The target is a DUF2508 domain-containing protein from Clostridiaceae.

Target sequence: MNKNRILNILFENVKYTNEQREILDELERAKLEWKIASEYFEQVNEPELIDYAIYKEETAKAKFMHYLSKAKEKDIEIDYKYCLNRFSS

Starting binder sequence: SLLEEAEELFEEILEAIATMPPDEAMEESMRLAHNFAESVKETSDDPDERYAASDLVYDIPIFASLTLDKLAKEANQ

This is the structural model for those sequences.
């Protein structure tokens, strides 16, 4: 619950609405799907699976771009310290 | 420390964002992050440090895009 105080400092008392939280959750999932698809493509050895890997990556990227656009529309802000918060105290 | 080096990476990214068109700034930001992760792999034997640097690369597109959008909204007419 008390992960890092950076969110509170950077975003003025954590003003995320439920809608903003949903967008951030989906954006994080899409980012992770993209990472996984990219890593799968690097590991695939079967020629028939290369097209599948490309489609998975394109799908994840499109979903990422969609939720990133929604984050911009809702004025969601992220500071670089938020990106580092799990490694800092 | 790795945290200080990562903060320096983000300062370099902010400078790139300030000096480039958005599409170029995004590409440069990801290049800088990738180079940072490769440098950590070359200089650190600590698996935790290598993982953290590699994982950070995937946060960069979100940070750079939202930062560019915020700066454009604040700086615009």
């Amino acid at each position: 619950m008390n992960k890092n105080r950076i969110l509170n400092i950077l975003f003025e008392n954590v003003k995320y609405t439920n809608e903003q939280r949903e967008i951030l959750d989906e954006l994080e999932r899409a980012k992770l799907e993209w990472k996984i698809a990219s890593e799968y493509f690097e590991q695939v050895n079967e020629p028939e699976l290369i097209d599948y890997a490309i489609y998975k990556e394109e799908t994840a990227k499109a979903k990422f771009m969609h939720y990133l656009s929604k984050a911009k529309e809702k004025d969601i802000e992220i500071d670089y310290k938020y990106c580092l918060n799990r490694f800092s105290s | 420390s790795l945290l200080e080096e990562a903060e320096e990476l983000f300062e370099e990214i902010l400078e790139a964002i300030a000096t480039m068109p958005p599409d170029e700034a995004m590409e440069e930001s990801m290049r800088l992050a990738h180079n940072f992760a490769e440098s950590v792999k070359e200089t650190s034997d600590d698996p935790d440090e290598r993982y953290a640097a590699s994982d950070l690369v995937y946060d960069i597109p979100i940070f750079a895009s939202l930062t560019l959008d915020k700066l454009a909204k604040e700086a615009n007419q």

However plausible, the structures and binding effects described here are all predicted, not measured.

## Variant 1

Problem: In the starting binder, L3 touches target L84, F10 lies against target Y80, C83 and L84, and D59 pairs with target K31, touching C83 and sitting near the like-charged E28. Do L3I, F10Y and D59N compromise recognition of the target?

Solution: No, predicted recognition is about the same, so the starting binder remains the current lead. I3 shifts to target F87, Y10 keeps target Y80 and L84, and N59 hydrogen-bonds to target K31. Relief of charge repulsion may offset lost salt bridges, including binder D55's with target R86.

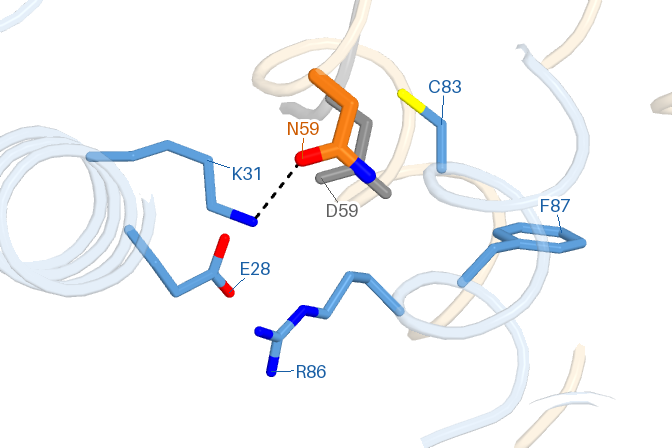
Binder D59N, with the old side chain gray, the new one orange, and target E28, K31, C83, R86 and F87 blue. These views use one predicted model apiece and draw its polar contacts as dashes; the text follows the consensus of the predictions, so the two can differ.

## Variant 2

Problem: Binder F10 meets target Y80, C83 and L84, while binder A52 and F63 touch target F87 and Y80, respectively. Assess whether the F10M, A52K, F63Y variant is likely to gain or lose affinity.

Solution: It is predicted to gain affinity and becomes the current lead. M10 keeps the same partners, K52 lies along target R86 and F87 and hydrogen-bonds to the R86 backbone, and Y63 spreads over target I78, D79, Y80 and C83. Broader coverage probably helps, though no single mutation can be credited.

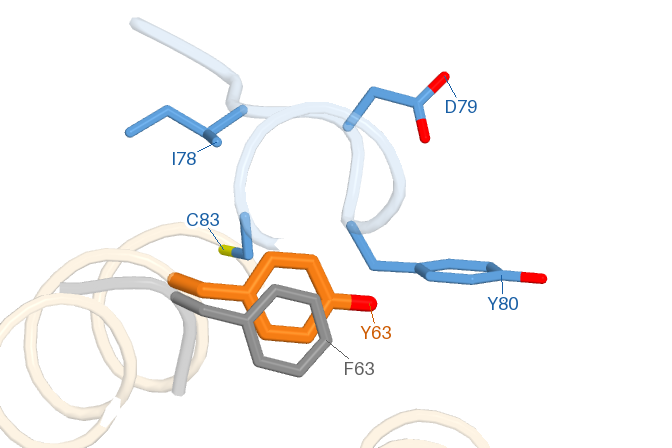
Binder F63Y beside target I78, D79, Y80 and C83.

## Variant 3

Problem: Binder S54 grazes target K35 and E39, Y63 covers target I78 to Y80 and C83, and S65 touches target L68. Would dropping the S54W, Y63F, S65W variant mean missing a better binder?

Solution: No, drop it; predicted binding declines sharply. No reliable bound arrangement emerges, so contacts cannot explain why. Tryptophan may be too bulky for one or both serine sites.

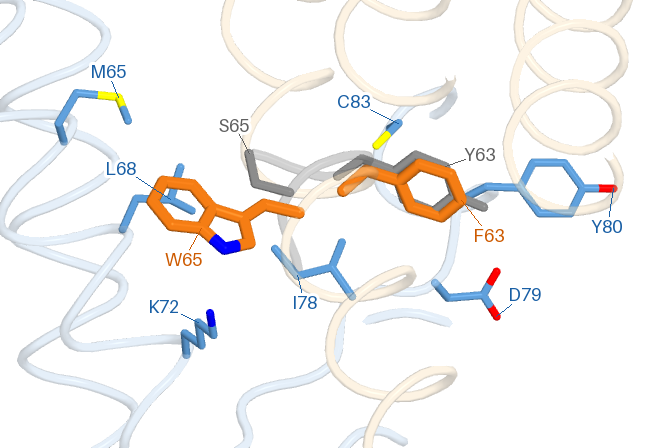
Binder Y63F and S65W, with target residues including L68, K72, I78 and Y80.

## Variant 4

Problem: M10, in the binder's first helix, nestles against target Y80, C83 and L84. Does M10S compromise recognition?

Solution: Yes, recognition is predicted to suffer. S10 reaches only target Y80. Despite new contacts nearby, a small polar serine probably leaves bare a hydrophobic patch that methionine or an aromatic ring can cover.

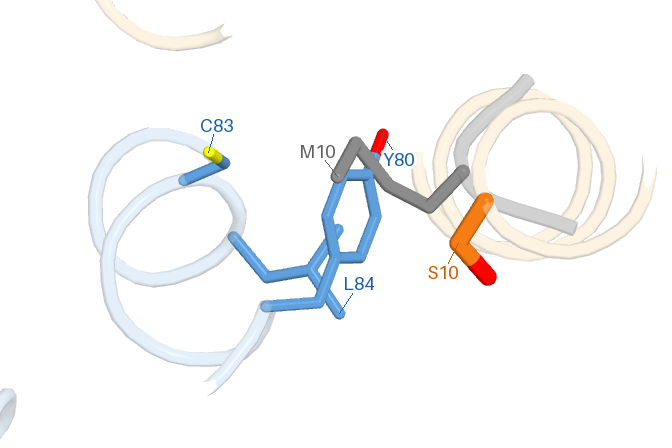
Binder M10S with target Y80, C83 and L84.

## Variant 5

Problem: On the binder's third helix, Y51 brushes target K35, L56 contacts target C83 and F87, and I62 sits against target L27, F64 and I78. Is the Y51D, L56R, I62L variant likely to gain or lose affinity?

Solution: A large loss is predicted, and the binder cannot be placed with confidence. Arginine's charge on a hydrophobic patch is a plausible cause, but the other mutations could also contribute.

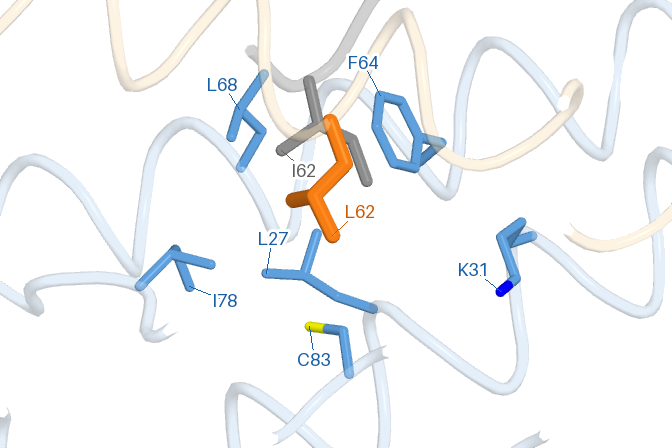
Binder I62L among target L27, K31, F64, L68, I78 and C83.

## Variant 6

Problem: Binder D55 forms salt bridges with target K35 and R86. I'm tempted to drop D55N from the panel. Would that mean missing a better binder?

Solution: No, drop it; modelled binding declines. N55 retains only a hydrogen bond to target K35, and binder K52 lets go of target R86. Asparagine is about the size of aspartate, so the negative charge appears to be what matters between these basic residues.

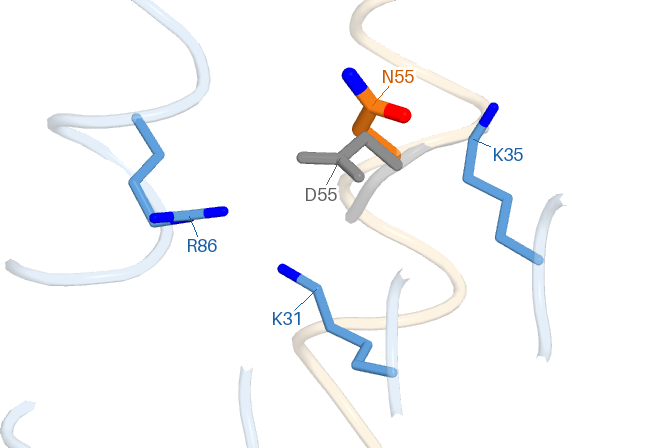
Binder D55N with target K31, K35 and R86.

## Variant 7

Problem: In the current lead, L3 touches target F87, S54 skims target K35 and E39, and Y58 rests on target K31, W34 and K35 while hydrogen-bonding to S38. Do L3F, S54D and Y58R compromise recognition?

Solution: Yes, predicted recognition is severely compromised. F3 touches target F87 and S88, and D54 hardly reaches target K35. R58 loses target W34 and S38 and brings positive charge close to K35. That makes Y58R the likeliest cause, although it is not tested alone.

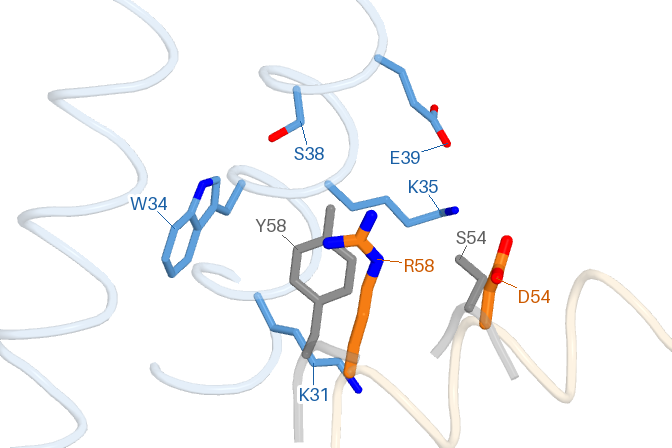
Binder Y58R and S54D with target K31, W34, K35, S38 and E39.

## Variant 8

Problem: L14, in the binder's first helix, makes no lasting contact with the target. Assess whether the L14M variant is likely to gain or lose affinity.

Solution: It is expected to gain affinity and becomes the current lead. M14 reaches target Y80, probably because its longer, flexible side chain can settle against the ring.

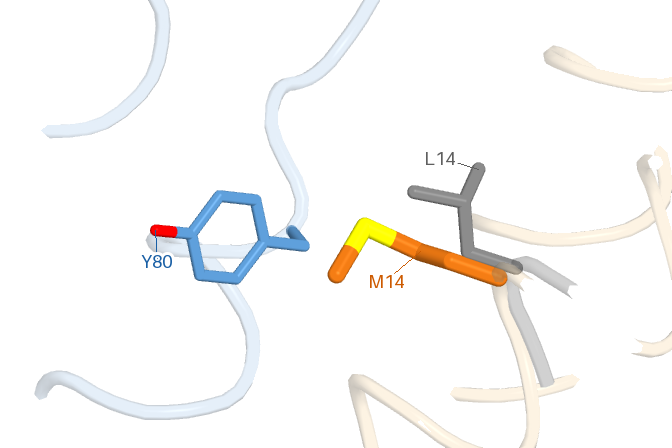
Binder L14M next to target Y80.

## Variant 9

Problem: Binder K52 lies along target R86 and F87, with a hydrogen bond to the R86 backbone. Would leaving K52R off the panel mean missing a better binder?

Solution: No, it is predicted to bind about the same, and K52 stays. R52 still touches target F87 and hydrogen-bonds to that residue's backbone instead. Either long, basic side chain seems able to do this job.

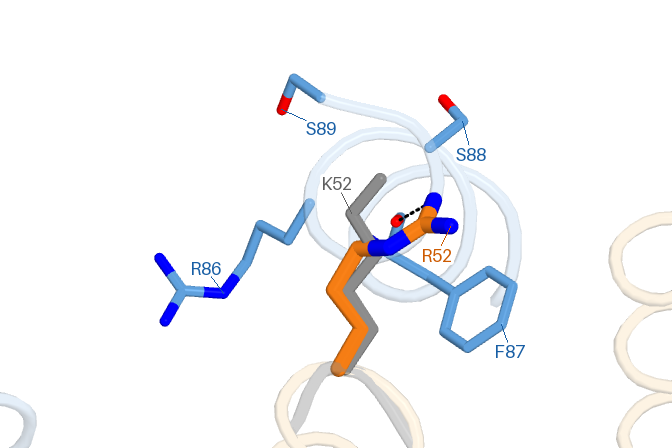
Binder K52R with target R86, F87, S88 and S89.

## Variant 10

Problem: I60, in the binder's third helix, has no consistent partner on the target. Does I60L compromise recognition?

Solution: Yes, computed recognition falls steeply. L60 also lacks a consistent partner, and the only new contact is between binder D59 and target R86, so the contacts do not explain the loss. Isoleucine's shape may matter for packing the binder's own helices.

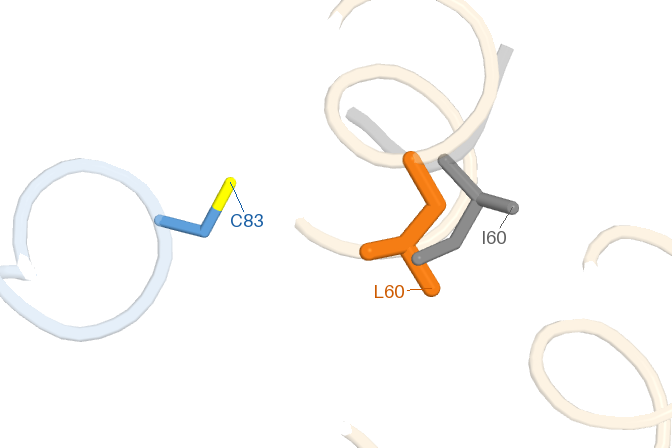
Binder I60L with target C83.

## Variant 11

Problem: Binder L56 sits against target C83 and F87. Assess whether L56Y is likely to raise or lower affinity.

Solution: Predicted affinity drops. Y56 adds contacts with target L84 and R86, while binder Y63 loses target D79. The larger ring may crowd a site that leucine already fits, so touching more residues need not mean better packing.

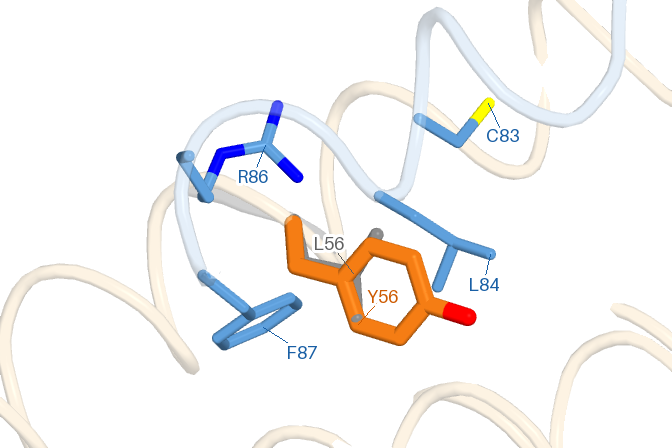
Binder L56Y among target C83, L84, R86 and F87.

## Variant 12

Problem: Binder L66 is surrounded by target L68, A71, K72, I76 and I78. I'm tempted to drop L66I. Would I miss a better binder?

Solution: No, drop it; binding is predicted to weaken. I66 keeps only target L68 and I78. Isoleucine branches closer to the backbone and probably fills this pocket less fully than leucine.

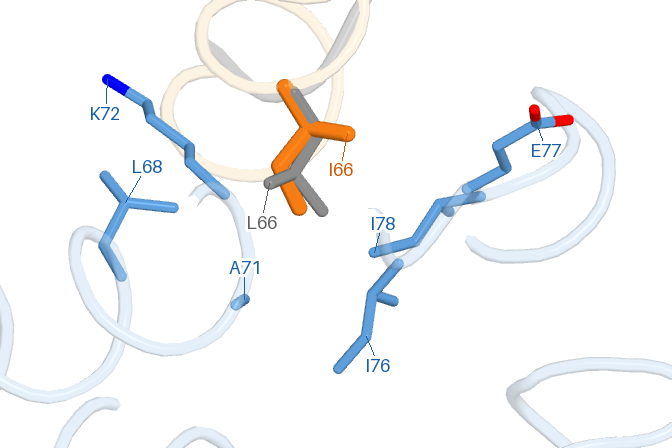
Binder L66I with target L68, A71, K72, I76, E77 and I78.

## Variant 13

Problem: Near the end of the binder's third helix, K73 forms a salt bridge with target D75 and a hydrogen bond to the backbone of target K72. Does K73L compromise recognition?

Solution: Yes, modelled recognition is compromised. L73 only grazes target D75. Leucine can make neither polar interaction, and a new hydrogen bond from binder S65 to target K72 apparently fails to compensate.

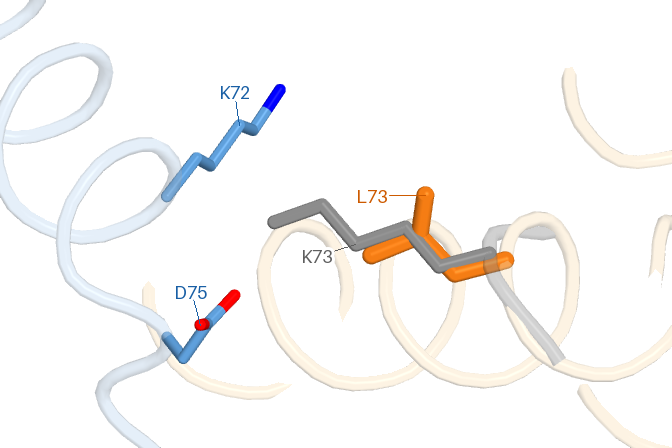
Binder K73L beside target K72 and D75.

## Variant 14

Problem: Binder Y58 lies across target K31, W34 and K35 and hydrogen-bonds to target S38. Is the Y58Q variant likely to gain or lose affinity?

Solution: It is expected to lose affinity. Q58 gives up target W34 and S38, and binder D55 loses its salt bridge with target K35. Arginine at position 58 also misses W34 and S38, suggesting that this surface suits tyrosine's broad ring better than a flexible polar chain.

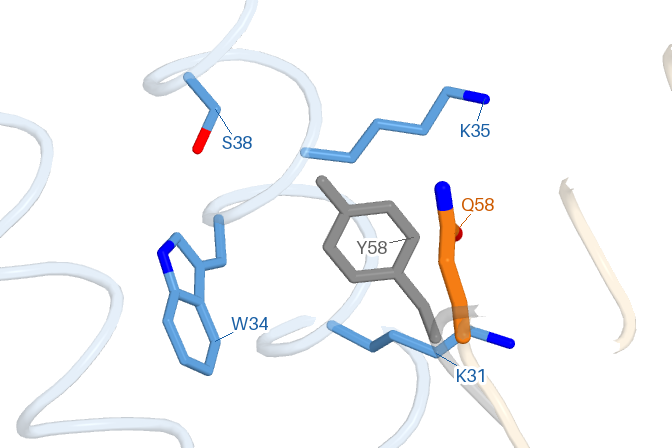
Binder Y58Q with target K31, W34, K35 and S38.

## Variant 15

Problem: Binder M14 leans on target Y80. If I drop M14I from the panel, do I miss a better binder?

Solution: No, computed binding is about the same, so M14 stays. I14 touches target Y80 and I6, while binder P61 loses target F64. Reaching Y80, which both side chains do, may matter more than methionine's length itself.

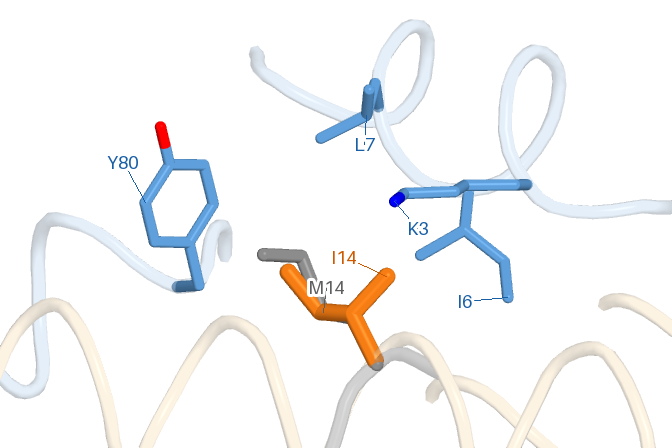
Binder M14I with target K3, I6, L7 and Y80.

## Variant 16

Problem: P61, within the binder's third helix, touches target F64. Does P61Y compromise recognition?

Solution: No, recognition is predicted to improve, and this variant becomes the current lead. Y61 covers target F64, M65 and L68, and binder K52 moves its hydrogen bond from the backbone of target R86 to that of S89. The ring probably buries more hydrophobic surface, and removing proline may also steady the helix.

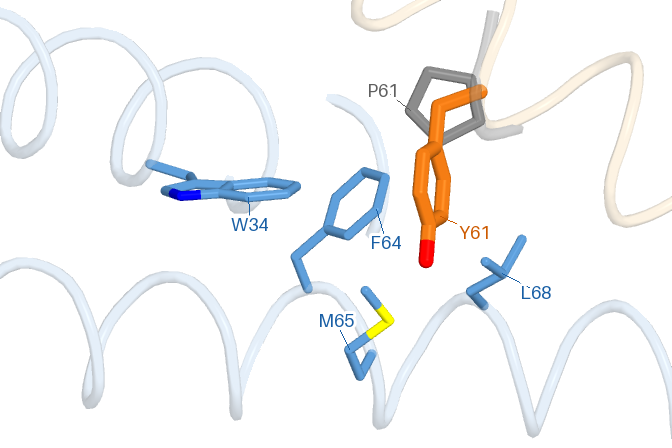
Binder P61Y with target W34, F64, M65 and L68.

## What the target wants

The best design overall carries F10M, L14M, A52K, P61Y and F63Y. It is predicted to bind far better than the starting binder, with a confidently modelled interface.

Final binder sequence: SLLEEAEELMEEIMEAIATMPPDEAMEESMRLAHNFAESVKETSDDPDERYKASDLVYDIYIYASLTLDKLAKEANQ

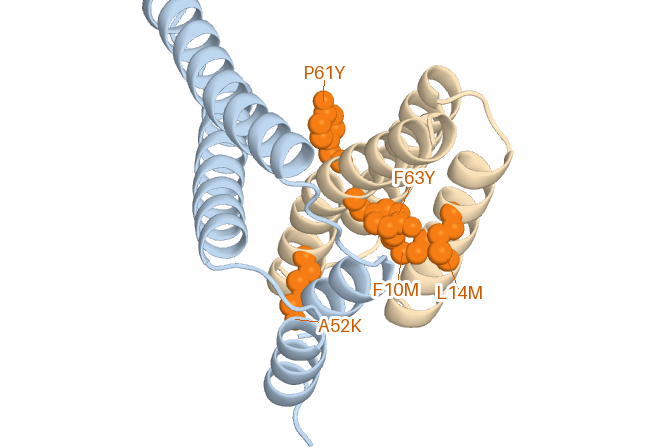
The final complex, with the target pale blue, the binder pale orange and side chains that differ from the start as orange spheres.

The predictions favor an interface carried by the binder's third helix. They favor tyrosine at 58 against target W34, tyrosine at 61 over target F64, M65 and L68, and leucines fitting the hydrophobic sites at 56 and 66. Binder I62 and Y63 extend this packing, though neither is tested alone. On the first helix, a sizeable hydrophobic residue at 10 and methionine or isoleucine at 14 cover target Y80.

Around this core, the predictions favor complementary charges: aspartate at 55 for target K31, K35 and R86, and lysine at 73 for target D75. Lysine and arginine serve about equally at 52.

They disfavor neutralizing binder positions 55 or 73, shrinking 10 to serine, removing the ring at 58, placing tyrosine at 56, and swapping leucine and isoleucine at 60 or 66. Arginine at 56 and tryptophan at 54 or 65 also look risky, though that evidence comes only from combined mutations.